Fitting a nanobody to the helices of an HPt domain

A helical surface that mixes leucines, valine and alanines with lysines, glutamate and glutamines poses a double problem: a binder has to cover the nonpolar groups without stranding the polar ones away from water. Here that surface belongs to an HPt domain-containing protein from Chitiniphilus eburneus, and our binder is a nanobody. All structures and outcomes that follow come from computation, and none from experiment.

The target sequence is: MTRILRCMRVSGRSATNRAIIPQPVASSVTGDFLQRYSEPISKPNSDGAPMPPQPIDAQVIAQEVASVDAMLAQLHVQVGMDLRTELVMAFLPLLQETLRTLPPALEAGDADQVINLSHKLKGAALQLGAERLASGCREIELAGRQGLMGHAESSFGEVRQLSLGLLSGLRAH

The starting nanobody is: QVQLVESGGGLVQAGGSLRLSCAASGFSSDILAMYWYRQAPGKEREWVAAIIINSGFTEYADSVKGRFTISRDNAKNTVYLQMNSLKPEDTAVYYCYVDDGEQYWGQGTQVTVSA

Folding the sequences together gives this model.
Amino acid sequence: MTRILRCMRVSGRSATNRAIIPQPVASSVTGDFLQRYSEPISKPNSDGAPMPPQPIDAQVIAQEVASVDAMLAQLHVQVGMDLRTELVMAFLPLLQETLRTLPPALEAGDADQVINLSHKLKGAALQLGAERLASGCREIELAGRQGLMGHAESSFGEVRQLSLGLLSGLRAH
Amino acid sequence: QVQLVESGGGLVQAGGSLRLSCAASGFSSDILAMYWYRQAPGKEREWVAAIIINSGFTEYADSVKGRFTISRDNAKNTVYLQMNSLKPEDTAVYYCYVDDGEQYWGQGTQVTVSA
Repeated sequence: MTRILRCMRVSGRSATNRAIIPQPVASSVTGDFLQRYSEPISKPNSDGAPMPPQPIDAQVIAQEVASVDAMLAQLHVQVGMDLRTELVMAFLPLLQETLRTLPPALEAGDADQVINLSHKLKGAALQLGAERLASGCREIELAGRQGLMGHAESSFGEVRQLSLGLLSGLRAH
Repeated sequence: QVQLVESGGGLVQAGGSLRLSCAASGFSSDILAMYWYRQAPGKEREWVAAIIINSGFTEYADSVKGRFTISRDNAKNTVYLQMNSLKPEDTAVYYCYVDDGEQYWGQGTQVTVSA
């Protein structure tokens, strides 16, 4: 009867209770992301002069890592076995490959490659509960399918920062 | 969109073997893991086996270790469960499962092991 919570015991030393900040930033607009693919969520208001992408708050990165950890914890309960290491190790190379290959595809205006790479990362992100990353990948994918390469490139800024944060944060386990 | 179709179930005597298949279509192209579950009459659905697609890592519930093998056809979106040395306790509906941001269950295939 007693399913041993061994994985919870192993993680107990480095408790994940770092979420001291009371409110998440910017994530409250998730319901409109499909209707905003022609204007990226991260795009600053501009009077015709381009603005550099804004750095993502470290707390947003930490929340994304926590979302992945929560999904993996649910899966552990459902499966009865901790598959975190195996799933993270399957996911990290995809992040690295996308970071290497998506920028040149965007630069070249290669819509087929932009669609394929963003779709691939989106699917993996959803499987691990990286919801913000998946949302950003979906925006890039939709923009690619519609030939809106400028929007796809604008949307990559957030995806890149989330991907780098996940590479760092998930390896720390 | 995504469909999971199990097949290969049936009636078999204890000690026999069956091979289940789960054919997937409409998937996002990168599925990290696929799972087999089973549900015996009057019991909760329980996990049986998992495969991590790109690493080839497999793992099994203790009750089936050494008797069941999960595998995938690299050329197709199909996962198999080879079940050997079947016992009456293995009688259940077997389901394949994928989480692609949405949870997908097949319709199930009945396995009945007679004493």

Residues are numbered sequentially along each chain, without an antibody numbering scheme. Each variant is made from and compared with the best design so far, which we call the parent.

We begin with G101R in the binder's CDR3, where Gly101 only grazes target Leu126 and Gln127. Predicted engagement of the target wanes. The variant has no reliable pose, so we can only infer that a long, charged side chain fits poorly here.

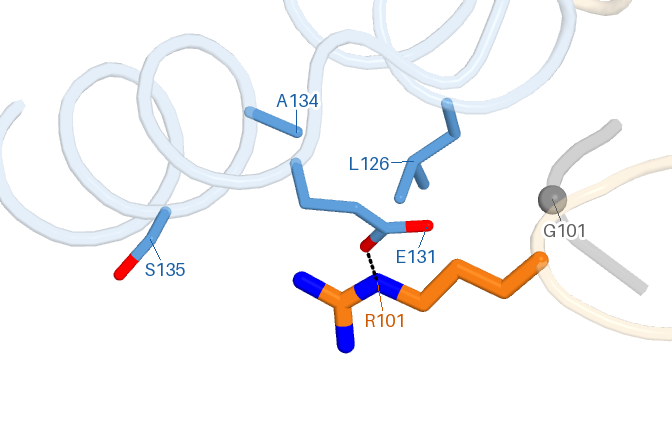
G101R is shown with target Leu126, Glu131, Ala134 and Ser135, the old side chain in gray, the new in orange and the target in blue. Throughout, dashed lines are the polar contacts of just the one model drawn; only those that persist from model to model count as bonds in the text.

G101I puts a branched hydrocarbon at the same lightly touching position. Modelled with the target, this variant seems a weaker binder, and its placement is uncertain. Since charged and nonpolar replacements both lose ground, the loop may need glycine's small size or backbone freedom.

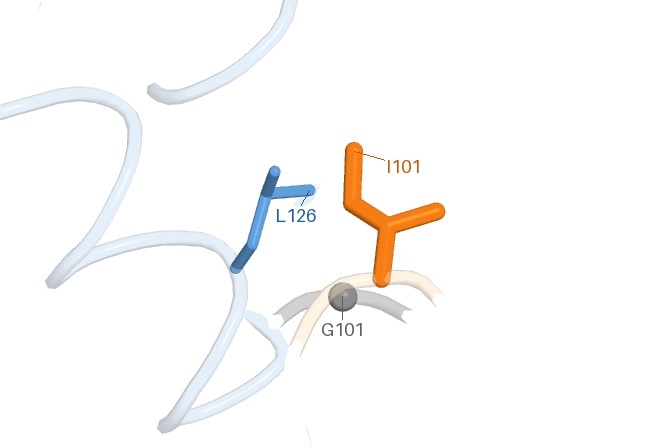
G101I is shown beside target Leu126.

D30N removes a charge from CDR1, where Asp30 rests against target Lys120 and makes a backbone hydrogen bond to target Gln127. The computed consequence for complex formation is negligible, and the parent stays. Asn30 keeps both contacts, while a shift in pose brings binder Leu32 against target Ala90. The negative charge seems dispensable.

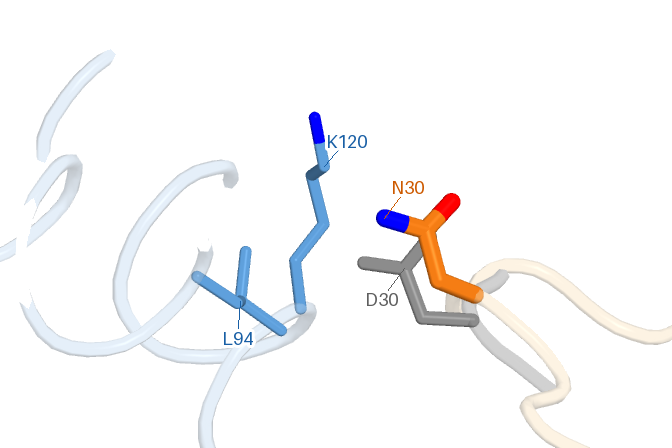
D30N is shown with target Leu94 and Lys120.

I52M changes a CDR2 isoleucine that lies against target Glu86 and Leu87. In this binder, the substitution sharply reduces predicted binding. No dependable pose emerges. Methionine is also nonpolar, so isoleucine's compact, branched shape may be what matters.

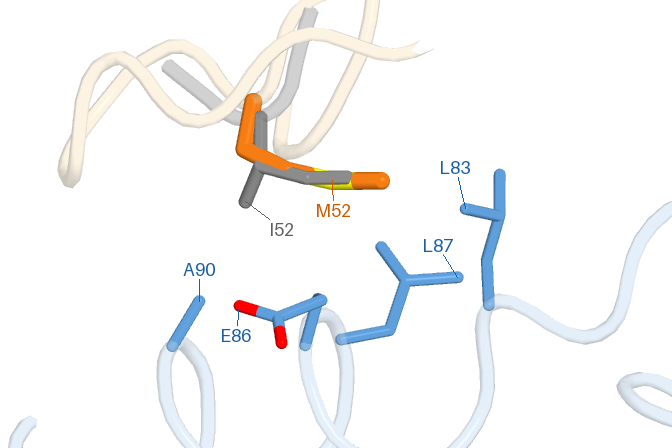
I52M is laid onto the parent's pose near target Leu83, Glu86, Leu87 and Ala90.

Next come D30E, I31Y, I52N and F57T together. Asp30 and Ile52 make the contacts just described, Ile31 brushes target Gln127, and Phe57 leans on target Glu86. In the model, the set appears to compromise binding severely. The complex is unresolved, and although a polar residue at position 52 is a plausible cause, we cannot separate the four effects.

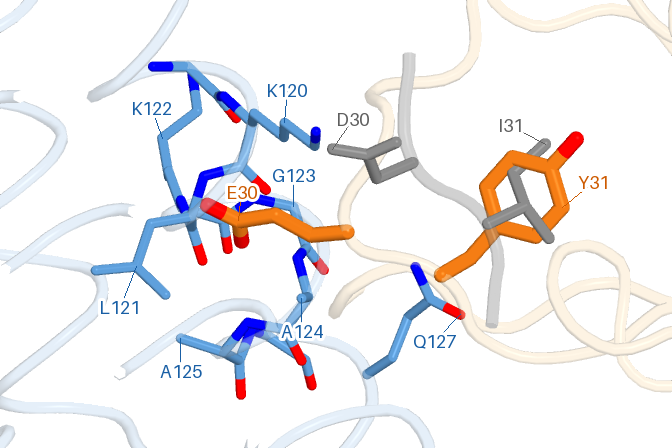
D30E and I31Y are laid onto the parent's pose along target His119 through Gln127.

D30E alone lengthens the acidic residue that meets target Lys120 and Gln127. It is expected to leave affinity about intact, and is not kept. Both contacts survive, and the binder shifts so that its Ser29 meets target Gly123 and its Asp100 meets target Gln127. The previous loss therefore probably involves the other substitutions.

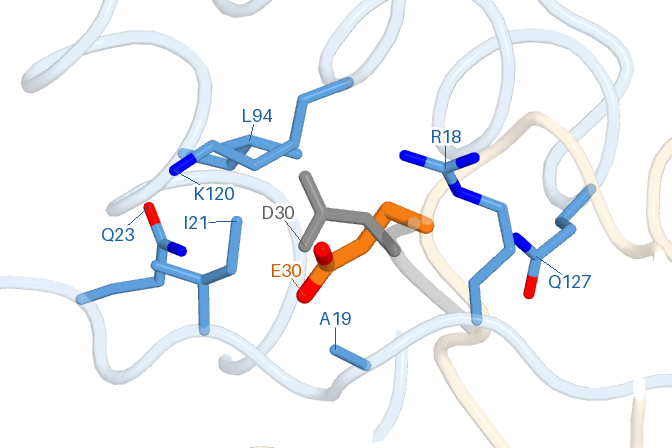
D30E is shown with target residues including Leu94, Lys120 and Gln127.

I52S sets a small hydroxyl side chain where isoleucine covers target Glu86 and Leu87. Predicted engagement falls steeply, with no trustworthy pose. Taken with methionine, serine suggests that this spot needs nonpolar bulk of a particular shape.

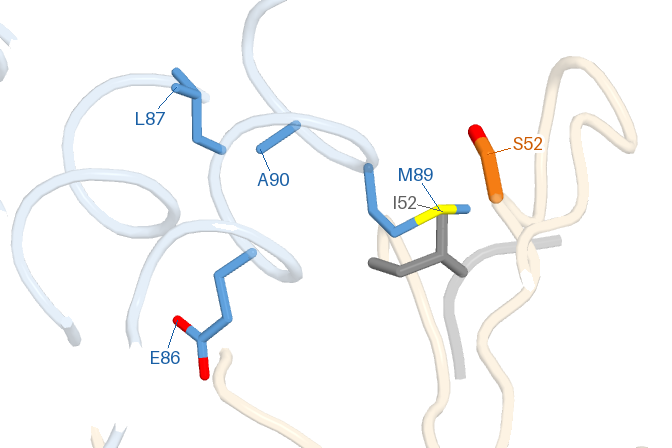
I52S is shown with target Glu86, Leu87, Met89 and Ala90.

Now we combine S28T, S29F, I53A and N54G. Both serines skim target His119, Ser28 also skims target Gly123, and Ile53 has no steady partner. Asn54 touches target Ala90 and hydrogen bonds to its backbone. The modelled variant seems a weaker binder and cannot be placed reliably. Losing the asparagine's hydrogen bond could contribute, but that change is not isolated.

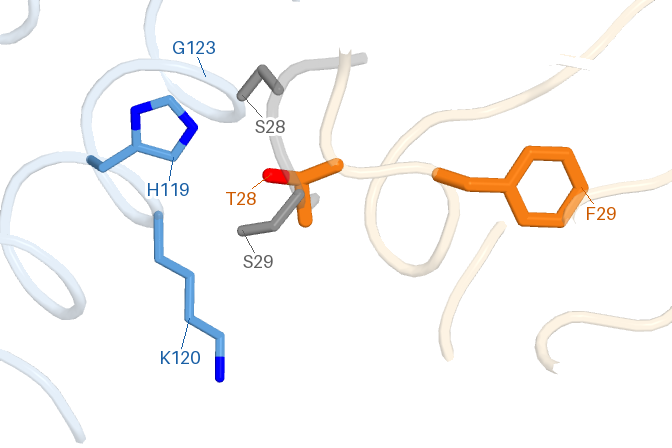
S28T and S29F are laid onto the parent's pose near target His119, Lys120 and Gly123.

L32T alters a CDR1 leucine that nestles against target Ala124, Gln127 and Leu128, with a backbone hydrogen bond to that glutamine. The predicted consequence for complex formation is a loss. The new contacts are uncertain, but threonine is probably too short and polar for this largely nonpolar patch.

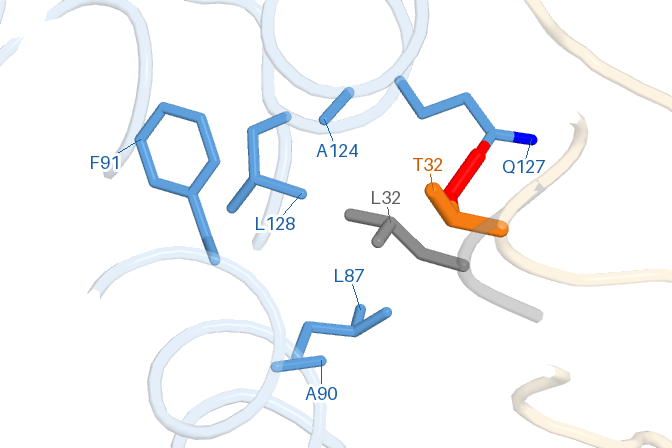
L32T is shown with target residues including Ala124, Gln127 and Leu128.

Another variant carries I31L, Y35D, F57Y and G101V. Tyr35 covers target Leu75 and Val79, Phe57 meets target Glu86, and Ile31 and Gly101 make only glancing contact. Together the substitutions reduce computed binding, leaving no clear pose. A carboxylate facing hydrocarbon could be costly, as could replacing Gly101 again.

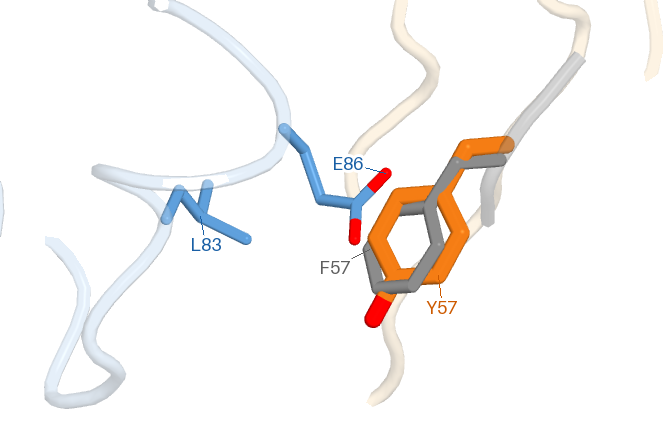
F57Y is laid onto the parent's pose beside target Leu83 and Glu86.

I31N, Y35K, F57L and D100V revisit three of those positions and add Asp100, which grazes target Leu126 and Gln127. In the model, they appear to compromise binding severely. No pose is reliable enough to show why, though this set also puts a charge at position 35, opposite nonpolar target residues.

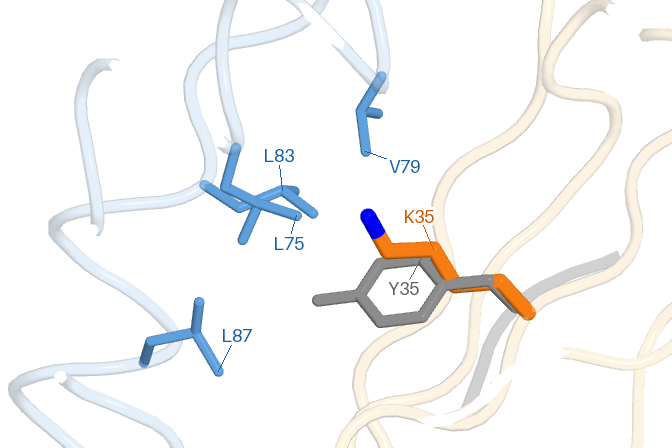
Y35K is laid onto the parent's pose near target Leu75, Val79, Leu83 and Leu87.

D100F, still made on the starting design, replaces that CDR3 aspartate at the edge of target Leu126 and Gln127. It is expected to raise affinity greatly, and this variant becomes the parent. The pose shifts, and Phe100 lies against target Gly123 and Gln127. Glycine leaves an open patch on a helix, which a flat ring can plausibly cover without the cost of stripping water from a carboxylate.

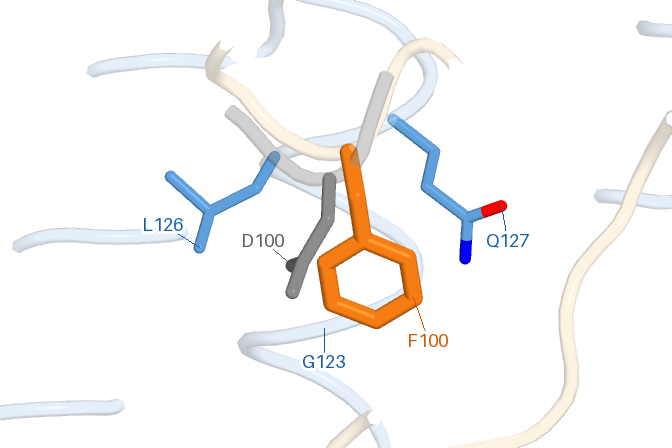
D100F is shown with target Gly123, Leu126 and Gln127.

On this parent we make S29A, D30E, E59G and D99L. Ser29 now touches target Lys120, Asp30 keeps its backbone bond to target Gln127, Glu59 rests on target Met81, and Asp99 brushes target Met71 and Gln127. Predicted engagement persists essentially unchanged, so the parent stays. In a shifted pose, Ala29 meets target Gly123, Glu30 keeps the bond, and Leu99 reaches target Met71. Gly59 nearly loses target Met81, which binder Phe57 picks up. Gains and losses may cancel.

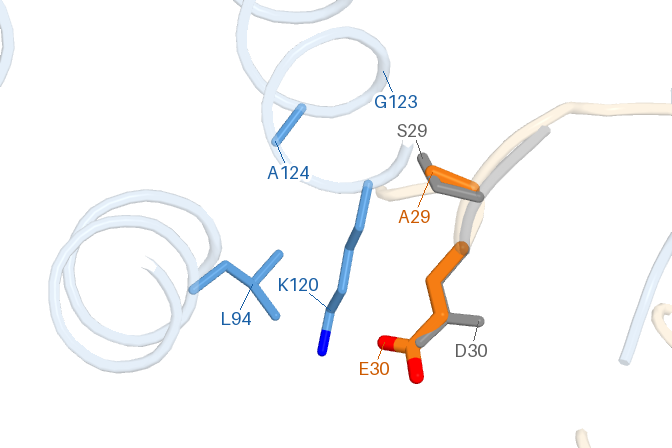
S29A and D30E are shown with target Leu94, Lys120, Gly123 and Ala124.

Consider next S29F, L32F, A33L and F57Y. In the parent, Ser29 touches target Lys120, Leu32 contacts target Gln127 and Leu128, Ala33 skims target Leu87 and Gln127, and Phe57 covers target Leu83 and Glu86. Modelled in complex, the variant seems a stronger binder, and all four substitutions are carried forward.

The pose adjusts, and Phe29 lies along target Lys122 and Leu126. Phe32 reaches target Ala90, Phe91, Leu94, Ala124 and Leu128, Leu33 meets target Leu87, and both make backbone hydrogen bonds to target Gln127. Tyr57 retains only target Glu86. Binder Ser28 gains a backbone bond to target Lys122, while binder Asp30 hydrogen bonds to target His119 and touches Lys120 beside it. Larger nonpolar side chains probably fill the surface between the helices more completely, but no single substitution can take the credit.

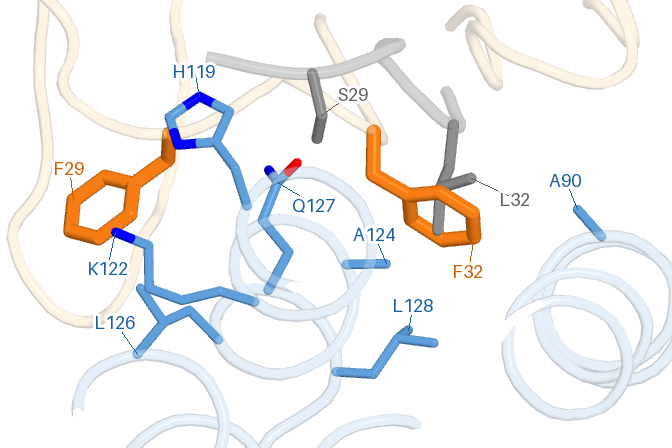
L32F and S29F are shown with target residues including Ala90, Lys122, Ala124, Leu126 and Leu128.

S55T adds a methyl group to a CDR2 serine that scarcely reaches target Ala90. The computed consequence for complex formation is no real difference, and the parent stays. Thr55 settles against that alanine as the pose shifts, but the added contact is perhaps too small to matter.

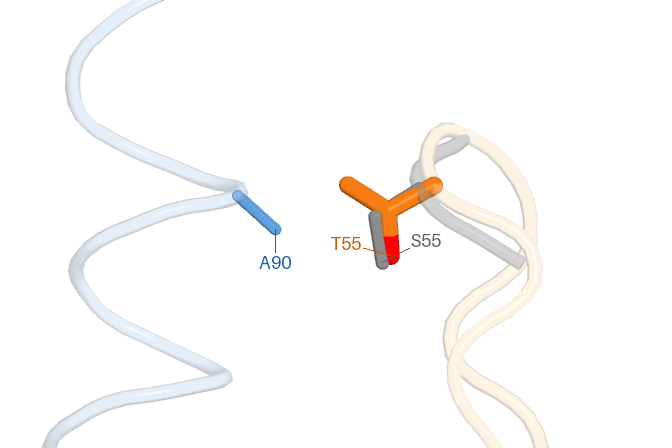
S55T is shown beside target Ala90.

F29L replaces the ring lying along target Lys122 and Leu126. In this binder, it does not appreciably alter predicted binding, and Phe29 is retained. With a shift in pose, Leu29 holds both contacts and adds target Gly123, suggesting that an aromatic ring is not essential here.

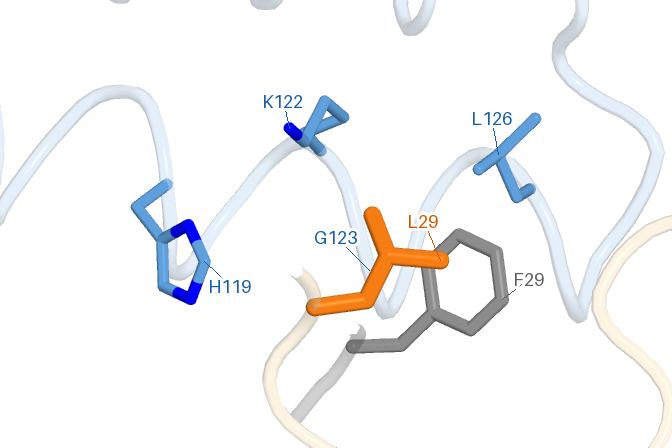
F29L is shown with target His119, Lys122, Gly123 and Leu126.

A50I enlarges a CDR2 alanine that has no steady contact with the target. It is expected to raise affinity, and it is kept. Ile50 reaches target Leu83, and the adjusted pose brings binder Tyr35 against target Leu75. The branched side chain probably fills a nonpolar gap that alanine cannot span.

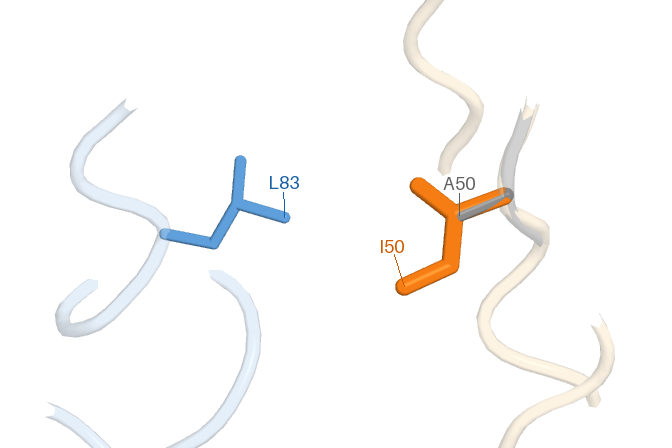
A50I is shown beside target Leu83.

This variant is the best design overall. It carries S29F, L32F, A33L, A50I, F57Y and D100F, has a confidently modelled interface, and is predicted to bind far better than the starting nanobody.

Its sequence is: QVQLVESGGGLVQAGGSLRLSCAASGFSFDIFLMYWYRQAPGKEREWVAIIIINSGYTEYADSVKGRFTISRDNAKNTVYLQMNSLKPEDTAVYYCYVDFGEQYWGQGTQVTVSA

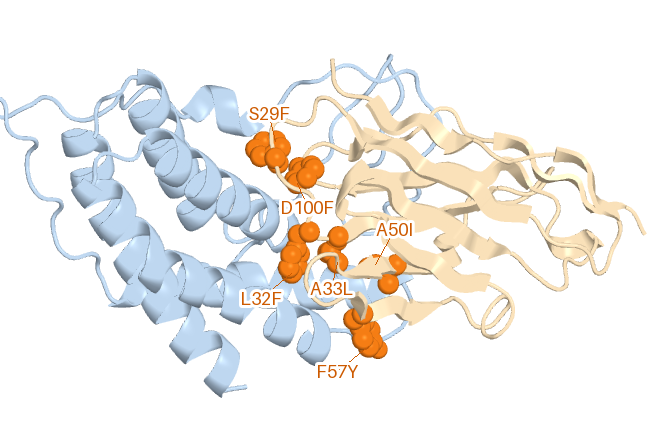
The whole final complex shows the target in pale blue and the binder in pale orange, with side chains that differ from the start as orange spheres.

So what does this target want? The predictions favor well-fitted nonpolar side chains: phenylalanine at binder position 100 over target Gly123, and isoleucines at 50 and 52 against target Leu83, Glu86 and Leu87. In CDR1 they favor Phe29, Phe32 and Leu33 as a group, introduced alongside Tyr57, with leucine serving about equally at 29. Binder Tyr35 and Trp47 cover the patch formed by target Leu75, Val79 and Met81.

Hydrogen bonds surround this packing in the model. Binder residues 32, 33 and 99 make backbone bonds to target Gln127, while Asp30, Tyr37 and Asn54 bond to the target's His119, Gln78 and Ala90 backbone, respectively. Position 30 accepts asparagine or glutamate, at least in the starting design.

The predictions argue against methionine or serine at binder position 52, a small polar residue at 32, and bulky replacements for Gly101. Less certainly, because these changes occur only in combinations, they also disfavor a charge at 35 and the loss of Asn54.